# Fitting a minibinder to a MarR-type helix-turn-helix protein

The surface covered by this binder ran along an N-terminal helix of the target, across a loop of mixed greasy and charged residues, and onto the helices beyond. The target was an HTH MarR-type domain-containing protein from Bacteroidota, and the sequence used may be just one domain of it.

Target sequence: MRLKYVEEVRAFSRFYTVFSGILNKHFLKSKYTLVETRVMHSAYIKDGVMPSEIVTILNIDKSYLSRILTSLEKRKVIEKIESKKDGRSVNIRITNFGRHEFEKLTKASNKEVEGLLVNLTDAECERLVKKMHEIKELLEASRSAQPVRSLKQR

Starting binder, 92 residues: HKKKKDDDDEEEFEELLSELESELEEIVEEARHAANHQEALILQDEFHKKLIEGYELVDEHAKDHNIKEQRKRIYKLGEKYHDKFKKIFLKL

Structure prediction before any mutation:
């Protein structure tokens, strides 16, 4: 019976949602939503990132991403450029303004994460990061092996 | 009401706040039926975007001396609905 494993994974998810600060009220003051910030991150680390890559990385609906990209473009955070491989598709480039905005968000996020680690030694941080990588690898392998399901859990 | 200009500004803001609350309630109700964390996350993102739009409308249209207080009232509304989202996430 696999119910015990499901219950333990769900319990960890609830713990991590609180631990990570994703439900922290101070995010209500930000000019960017969480998903918008993750889209900005994707464009920040890869110039010319394709919308399809962002859909895959973030596992979000294509039409929702399209609305976010339109909003970020209107706010001059990103721009759409033609793909060199295929002139019919567009790639995403973060602007200089968008880069400055994302770096401010990163600075705030880094301060938050520093607070989470304040009572850990360097050795404990290395151990934590290693375990987080192991969890990520297991979950990514499970996701790519799964058949298509309407109940897919993120 | 003391001055017509301030009464008009407050009346316009009360309409904005009422409309915003109605929209937030619809989003939270949809989130109660979310199948997973990803659906709830997207709906929370839409909720946050509505707050951002509310702040922008106040910044654009309110009298300068009212902006700070009106933004606080939007923030307090946001806190109310954020607490509802938190409960939904903790159940998923």
């Amino acid at each position: 019976m696999r119910l015990k494993y499901v219950e333990e994974v769900r319990a960890f998810s609830r713990f991590y949602t609180v631990f990570s600060g994703i439900l922290n009220k101070h995010f209500l003051k930000s000019k960017y939503t969480l998903v918008e910030t993750r889209v900005m991150h994707s464009a920040y680390i890869k110039d010319g990132v394709m919308p399809s890559e962002i859909v895959t990385i973030l596992n979000i609906d294509k039409s929702y991403l399209s609305r976010i990209l339109t909003s970020l473009e209107k706010r001059k955070v990103i721009e759409k450029i033609e793909s060199k491989k295929d002139g019919r598709s567009v790639n995403i480039r973060i602007t200089n303004f968008g880069r400055h905005e994302f770096e401010k968000l990163t600075k705030a996020s880094n301060k938050e994460v520093e607070g989470l680690l304040v009572n850990l030694t360097d050795a404990e941080c290395e151990r934590l990061v290693k375990k987080m990588h192991e969890i990520k690898e297991l979950l990514e392998a499970s996701r790519s092996a799964q058949p298509v399901r309407s109940l897919k859990q993120r | 009401h003391k001055k017509k200009k301030d009464d008009d500004d407050e009346e316009e803001f009360e309409e904005l706040l009422s409309e915003l609350e109605s929209e937030l309630e619809e989003i939270v109700e949809e989130a109660r039926h979310a199948a997973n964390h990803q659906e709830a996350l997207i709906l929370q993102d839409e909720f946050h975007k509505k707050l951002i739009e509310g702040y922008e409308l106040v910044d654009e249209h309110a009298k300068d001396h009212n902006i700070k207080e009106q933004r606080k009232r939007i923030y307090k509304l946001g806190e109310k609905y954020h607490d509802k989202f938190k409960k939904i996430f903790l159940k998923l």

Helix 2 of the binder lay against target residues L28, T33, V35, N59 and Y64, while helix 3 covered L23 and K25 and led the tail toward R10. Nothing was assayed, so all structures and binding effects here are a model's predictions. Each candidate was built on the current lead and compared with it.

## Helix 2 and the tail

With F47W and L92Q, the first candidate appeared in the model to bind less tightly. Binder W47 rested on target L28 as the phenylalanine had, and Q92 extended the tail's backbone hydrogen bonding from target R10 to R14. However, binder H37, H48 and K91 lost hydrogen bonds to target S13, S30 and R10, respectively. The bulkier ring may have disturbed the fit, but the blame could not be apportioned, and neither substitution was kept.

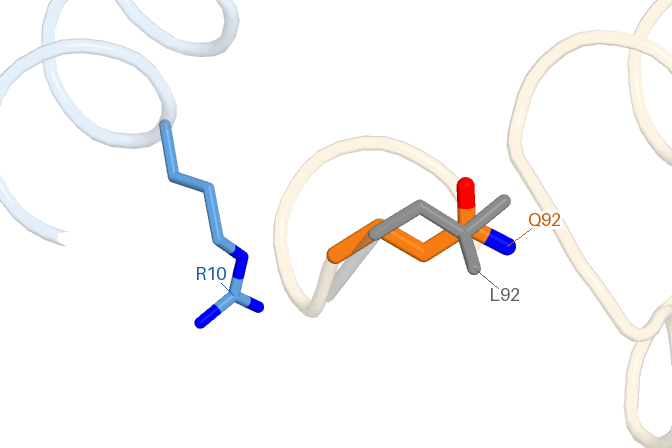
L92Q beside target R10, with the old side chain in gray, the new one in orange and target residues in blue. Each close-up shows one of several predicted models, with close polar atoms joined by dashes; the discussion ignores those that don't recur across predictions.

As a result of E46S, predicted affinity was lost. The binder's glutamate had lain against target Y64 and formed a salt bridge with R67, whereas serine made no lasting contact. It was probably too short to reach this patch, and it was dropped.

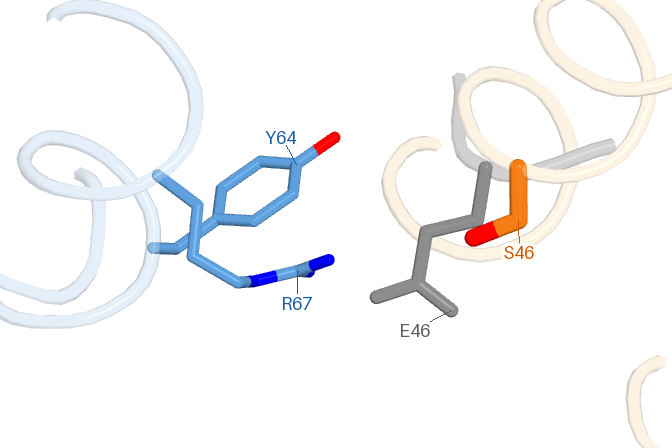
E46S with target Y64 and R67.

Next came Q38K, and predicted affinity worsened sharply. The binder's glutamine had hydrogen-bonded to target N59, including its backbone, but with lysine the model could not place the binder reliably. That left no new contacts to interpret, though a long, charged side chain plausibly made a poor stand-in for a neutral amide. The starting design remained the current lead.

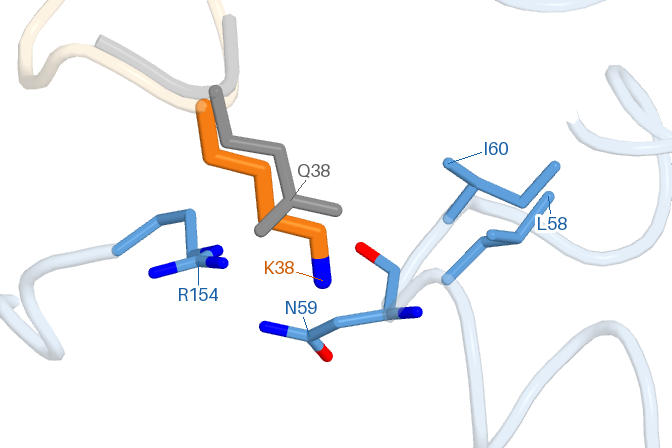
Q38K, laid onto the earlier design's pose, with target L58, N59, I60 and R154.

## Along the length of helix 2

The Y55L candidate was predicted to bind more tightly and became the current lead. The binder's tyrosine had only grazed target L28, and leucine had no persistent contact, so the site itself did not explain the gain. Elsewhere, binder H48 settled against L28 as Y75 left it, and I42 and E46 reached target L151 and R154, suggesting a small shift in seating.

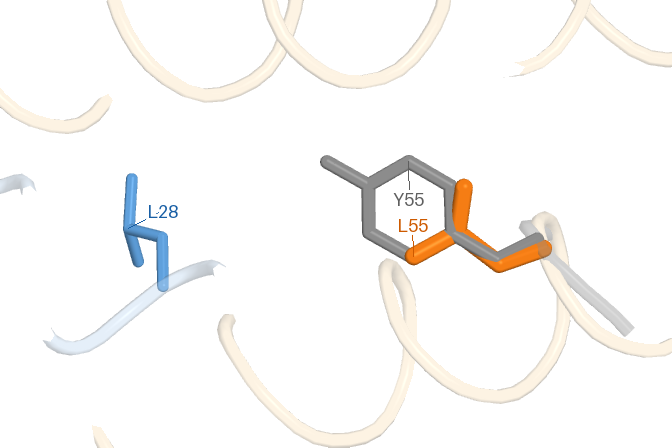
Y55L near target L28.

When Q38N was introduced, the modelled complex was tighter, and the substitution was carried forward. The binder's asparagine held the same hydrogen bond to the target N59 backbone, while binder L41 lost touch with target I22. No new contact accounted for the improvement. Together with the lysine result, it suggested that this site preferred a compact, neutral amide.

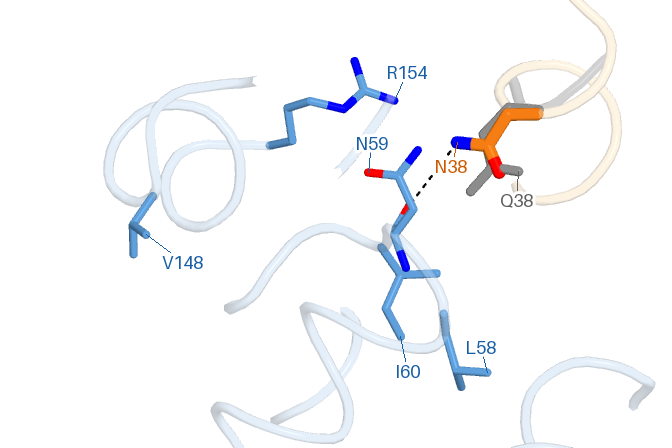
Q38N with target L58, N59, I60, V148 and R154.

Under L41A and E79L, the predicted interface became weaker. Alanine gave up the binder's hydrophobic contact with target L34, while L79 still leaned on target K25 but offered that lysine no complementary charge. Binder E46 also parted from target Y64 and R67, and binder K49 lost its salt bridge to target E36. Either substitution could have been responsible, and both were discarded.

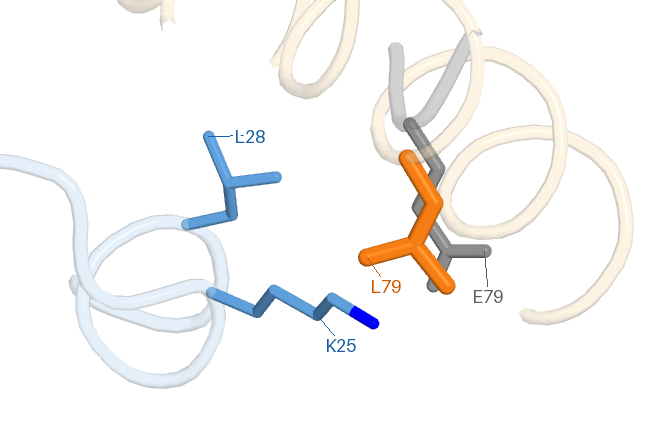
E79L with target K25 and L28.

With E46R and L92V, the binder appeared in the model to hold on about as tightly, so the current lead stood. Binder R46 lost the salt bridge to target R67 but still lay along Y64. V92 kept the backbone bond to target R10, and binder K49 picked up target T33. Set against the serine result, this suggested that reaching Y64 mattered more than carrying a negative charge, although the valine could have masked a cost.

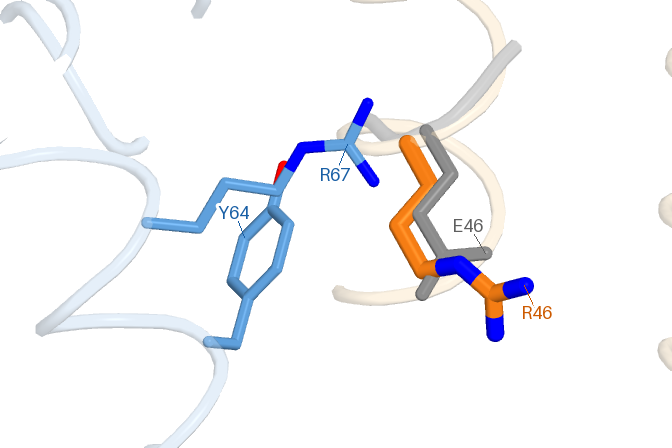
E46R with target Y64 and R67.

## The target loop and its neighboring helices

As a result of Q44Y and D45S, predicted affinity was gained, and both were adopted. Binder Q44 had made no sustained contact, whereas tyrosine laid its ring against target L23. Binder D45 had hydrogen-bonded to target T33, Y64 and the backbone of L34 and V35; serine kept only its hold on V35. Binder E46 now hydrogen-bonded to Y64, and I52 left target Y32. Covering a leucine and sparing a carboxylate the cost of burial could each have helped, but they were never tested separately.

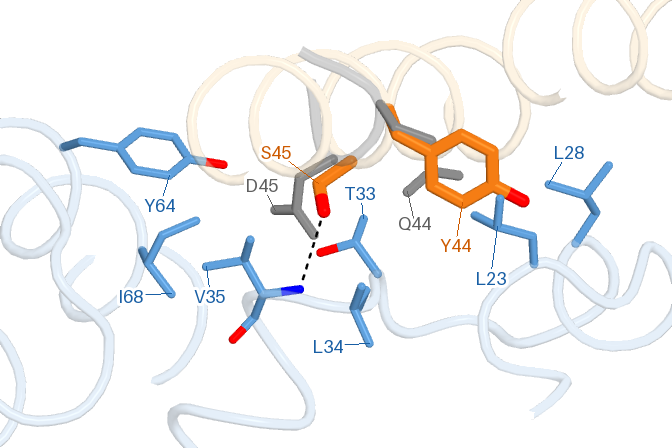
Q44Y and D45S with target L23, L28, T33, L34, V35, Y64 and I68.

H48V followed, and predicted affinity fell steeply. The binder's histidine had nestled among target L28, S30 and T33, hydrogen-bonding to the backbone of L28 and S30. With valine, no trustworthy bound arrangement emerged. A short hydrocarbon side chain cannot make those bonds, which probably anchored the binder to the loop. Histidine stayed.

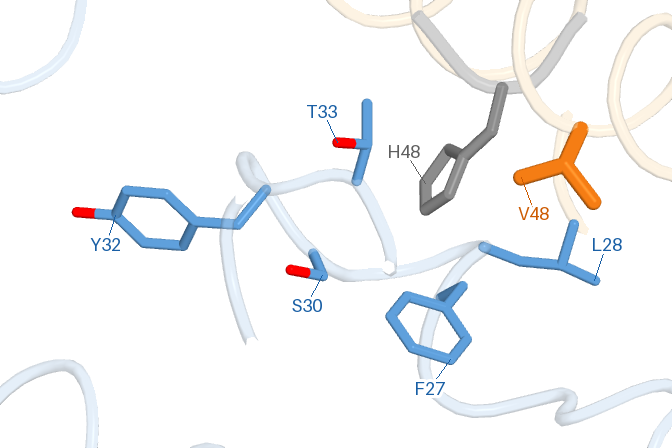
H48V with target F27, L28, S30, Y32 and T33.

The candidate carrying E46M and K49R was likely tighter, by the prediction, and became the current lead. Binder M46 replaced a hydrogen bond to target Y64 with packing, an arrangement well suited to methionine and an aromatic ring. Binder K49 had rested on target T33, but arginine hydrogen-bonded to the target K31 backbone and formed a salt bridge with E36. The pair came out ahead even though R49 approached the like charge of target R75 and binder L90 lost a backbone bond to target R14. Neither substitution could be credited alone.

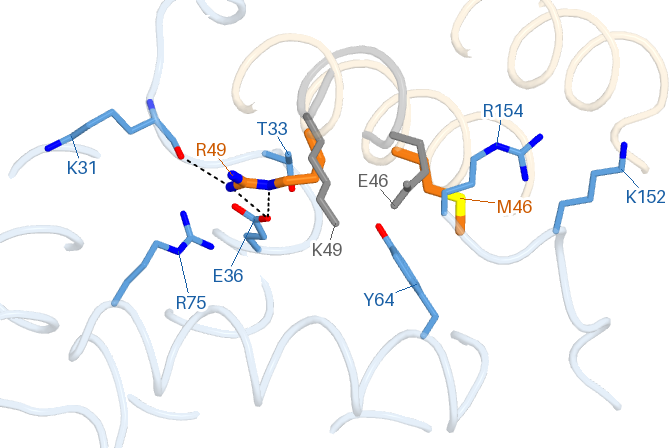
E46M and K49R with target K31, T33, E36, Y64, R75, K152 and R154.

## Helix 3, the tail and the flanks of helix 2

When H65K was introduced, the modelled complex was essentially no different. Neither side chain at this helix 3 position engaged the target, which probably explained the indifference. The lysine was not kept.

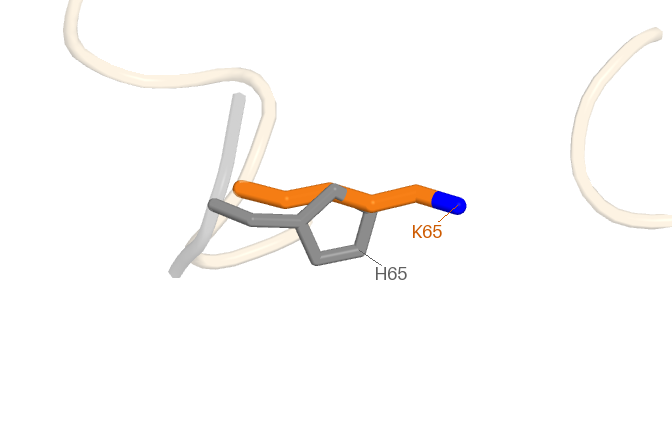
H65K, with no target residue close enough to be drawn.

Under L90A and L92W, the predicted interface became weaker, and the pair was set aside. Binder L90 had covered target V18, whereas alanine merely brushed R14. W92 made the same backbone bonds to target R10 and R14 as leucine, with no new contact from its ring. Uncovering V18 was a plausible cause, though a penalty from tryptophan could not be excluded.

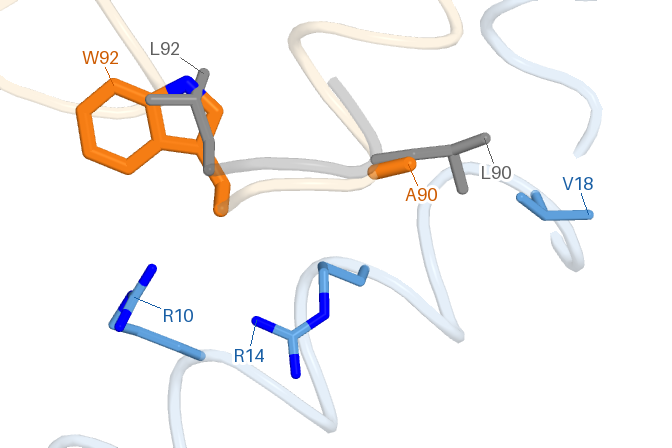
L90A and L92W with target R10, R14 and V18.

With F47Y, the binder appeared in the model to bind about as tightly, and phenylalanine was retained. Either ring sat on target L28, so the hydroxyl seemed to add little. A new salt bridge between binder E26 and target K152 came alongside lost packing of binder H48 on target S30 and binder E79 on target K25.

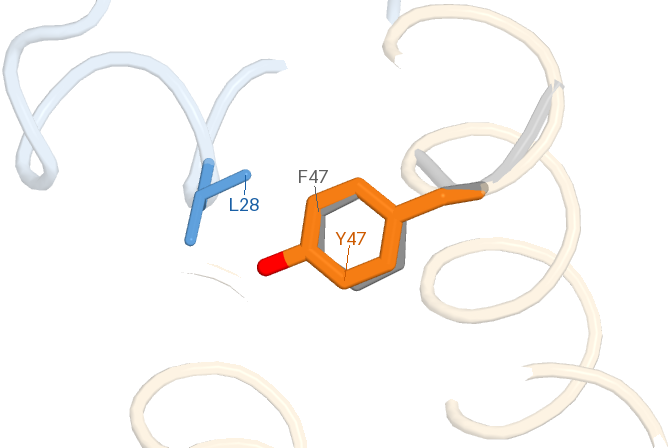
F47Y against target L28.

As a result of I42K, a great deal of predicted affinity was lost. The binder's isoleucine had packed against target I60 and Y64. Lysine still touched Y64 and even formed a salt bridge with target D61, but it abandoned I60. The ion pair apparently could not repay the loss of snug hydrophobic packing, and isoleucine stayed.

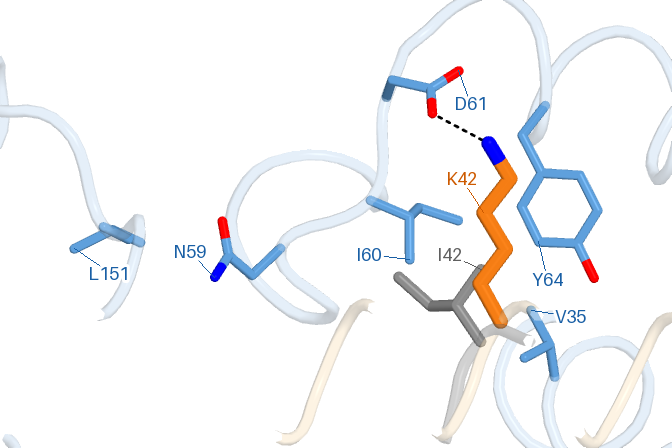
I42K with target V35, N59, I60, D61, Y64 and L151.

With Y75V and L92W, predicted affinity worsened, and neither was adopted. Binder position 75 moved from target K29 to L28, while W92 again preserved the tail's backbone bonds. Binder F47, H48 and L51 gained contact with target F27, but F47 lost its packing on L28, and H48 its hydrogen bond there. Binder H37 also lost its bond to target T17. The loop seemed to have reseated less favorably, although L92W, which appeared only in weaker candidates, remained a suspect.

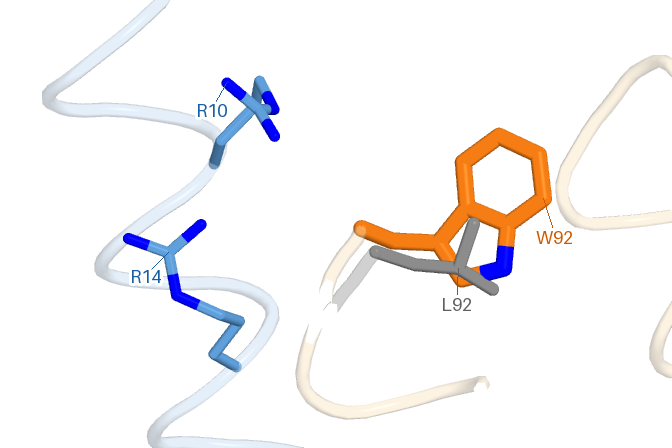
L92W with target R10 and R14.

## The interface as a whole

The best design carried Q38N, Q44Y, D45S, E46M, K49R and Y55L, all on helix 2. It was predicted to bind far better than the starting design, with a confidently modelled interface.

Final binder: HKKKKDDDDEEEFEELLSELESELEEIVEEARHAANHNEALILYSMFHRKLIEGLELVDEHAKDHNIKEQRKRIYKLGEKYHDKFKKIFLKL

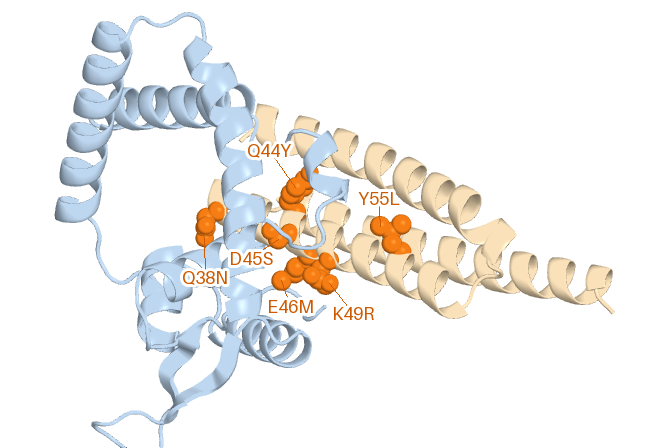
The final complex, with the target in pale blue, the binder in pale orange and side chains that differ from the start as orange spheres.

For this target, the predictions favored above all a histidine at binder position 48 to grip the loop backbone, a branched hydrophobe at 42 against target I60 and Y64, and a short amide at 38 for the N59 backbone. They also favored a long side chain at binder 46 to reach target Y64, phenylalanine or tyrosine at 47 over L28, and leucine over tyrosine at 55. On evidence from paired substitutions only, they preferred an aromatic ring at binder 44 over target L23, a small polar residue at 45 beside V35, and arginine at 49 facing E36. Binder H82 and D83, never varied, helped hold helix 3 against target L23 and K25.

The predictions argued most strongly against lysine at binder 38 or 42 and valine at 48, and plainly against serine at 46. More tentatively, they discouraged shrinking binder L41, Y75 or L90, removing the charge at 79, and placing tryptophan at 47 or 92.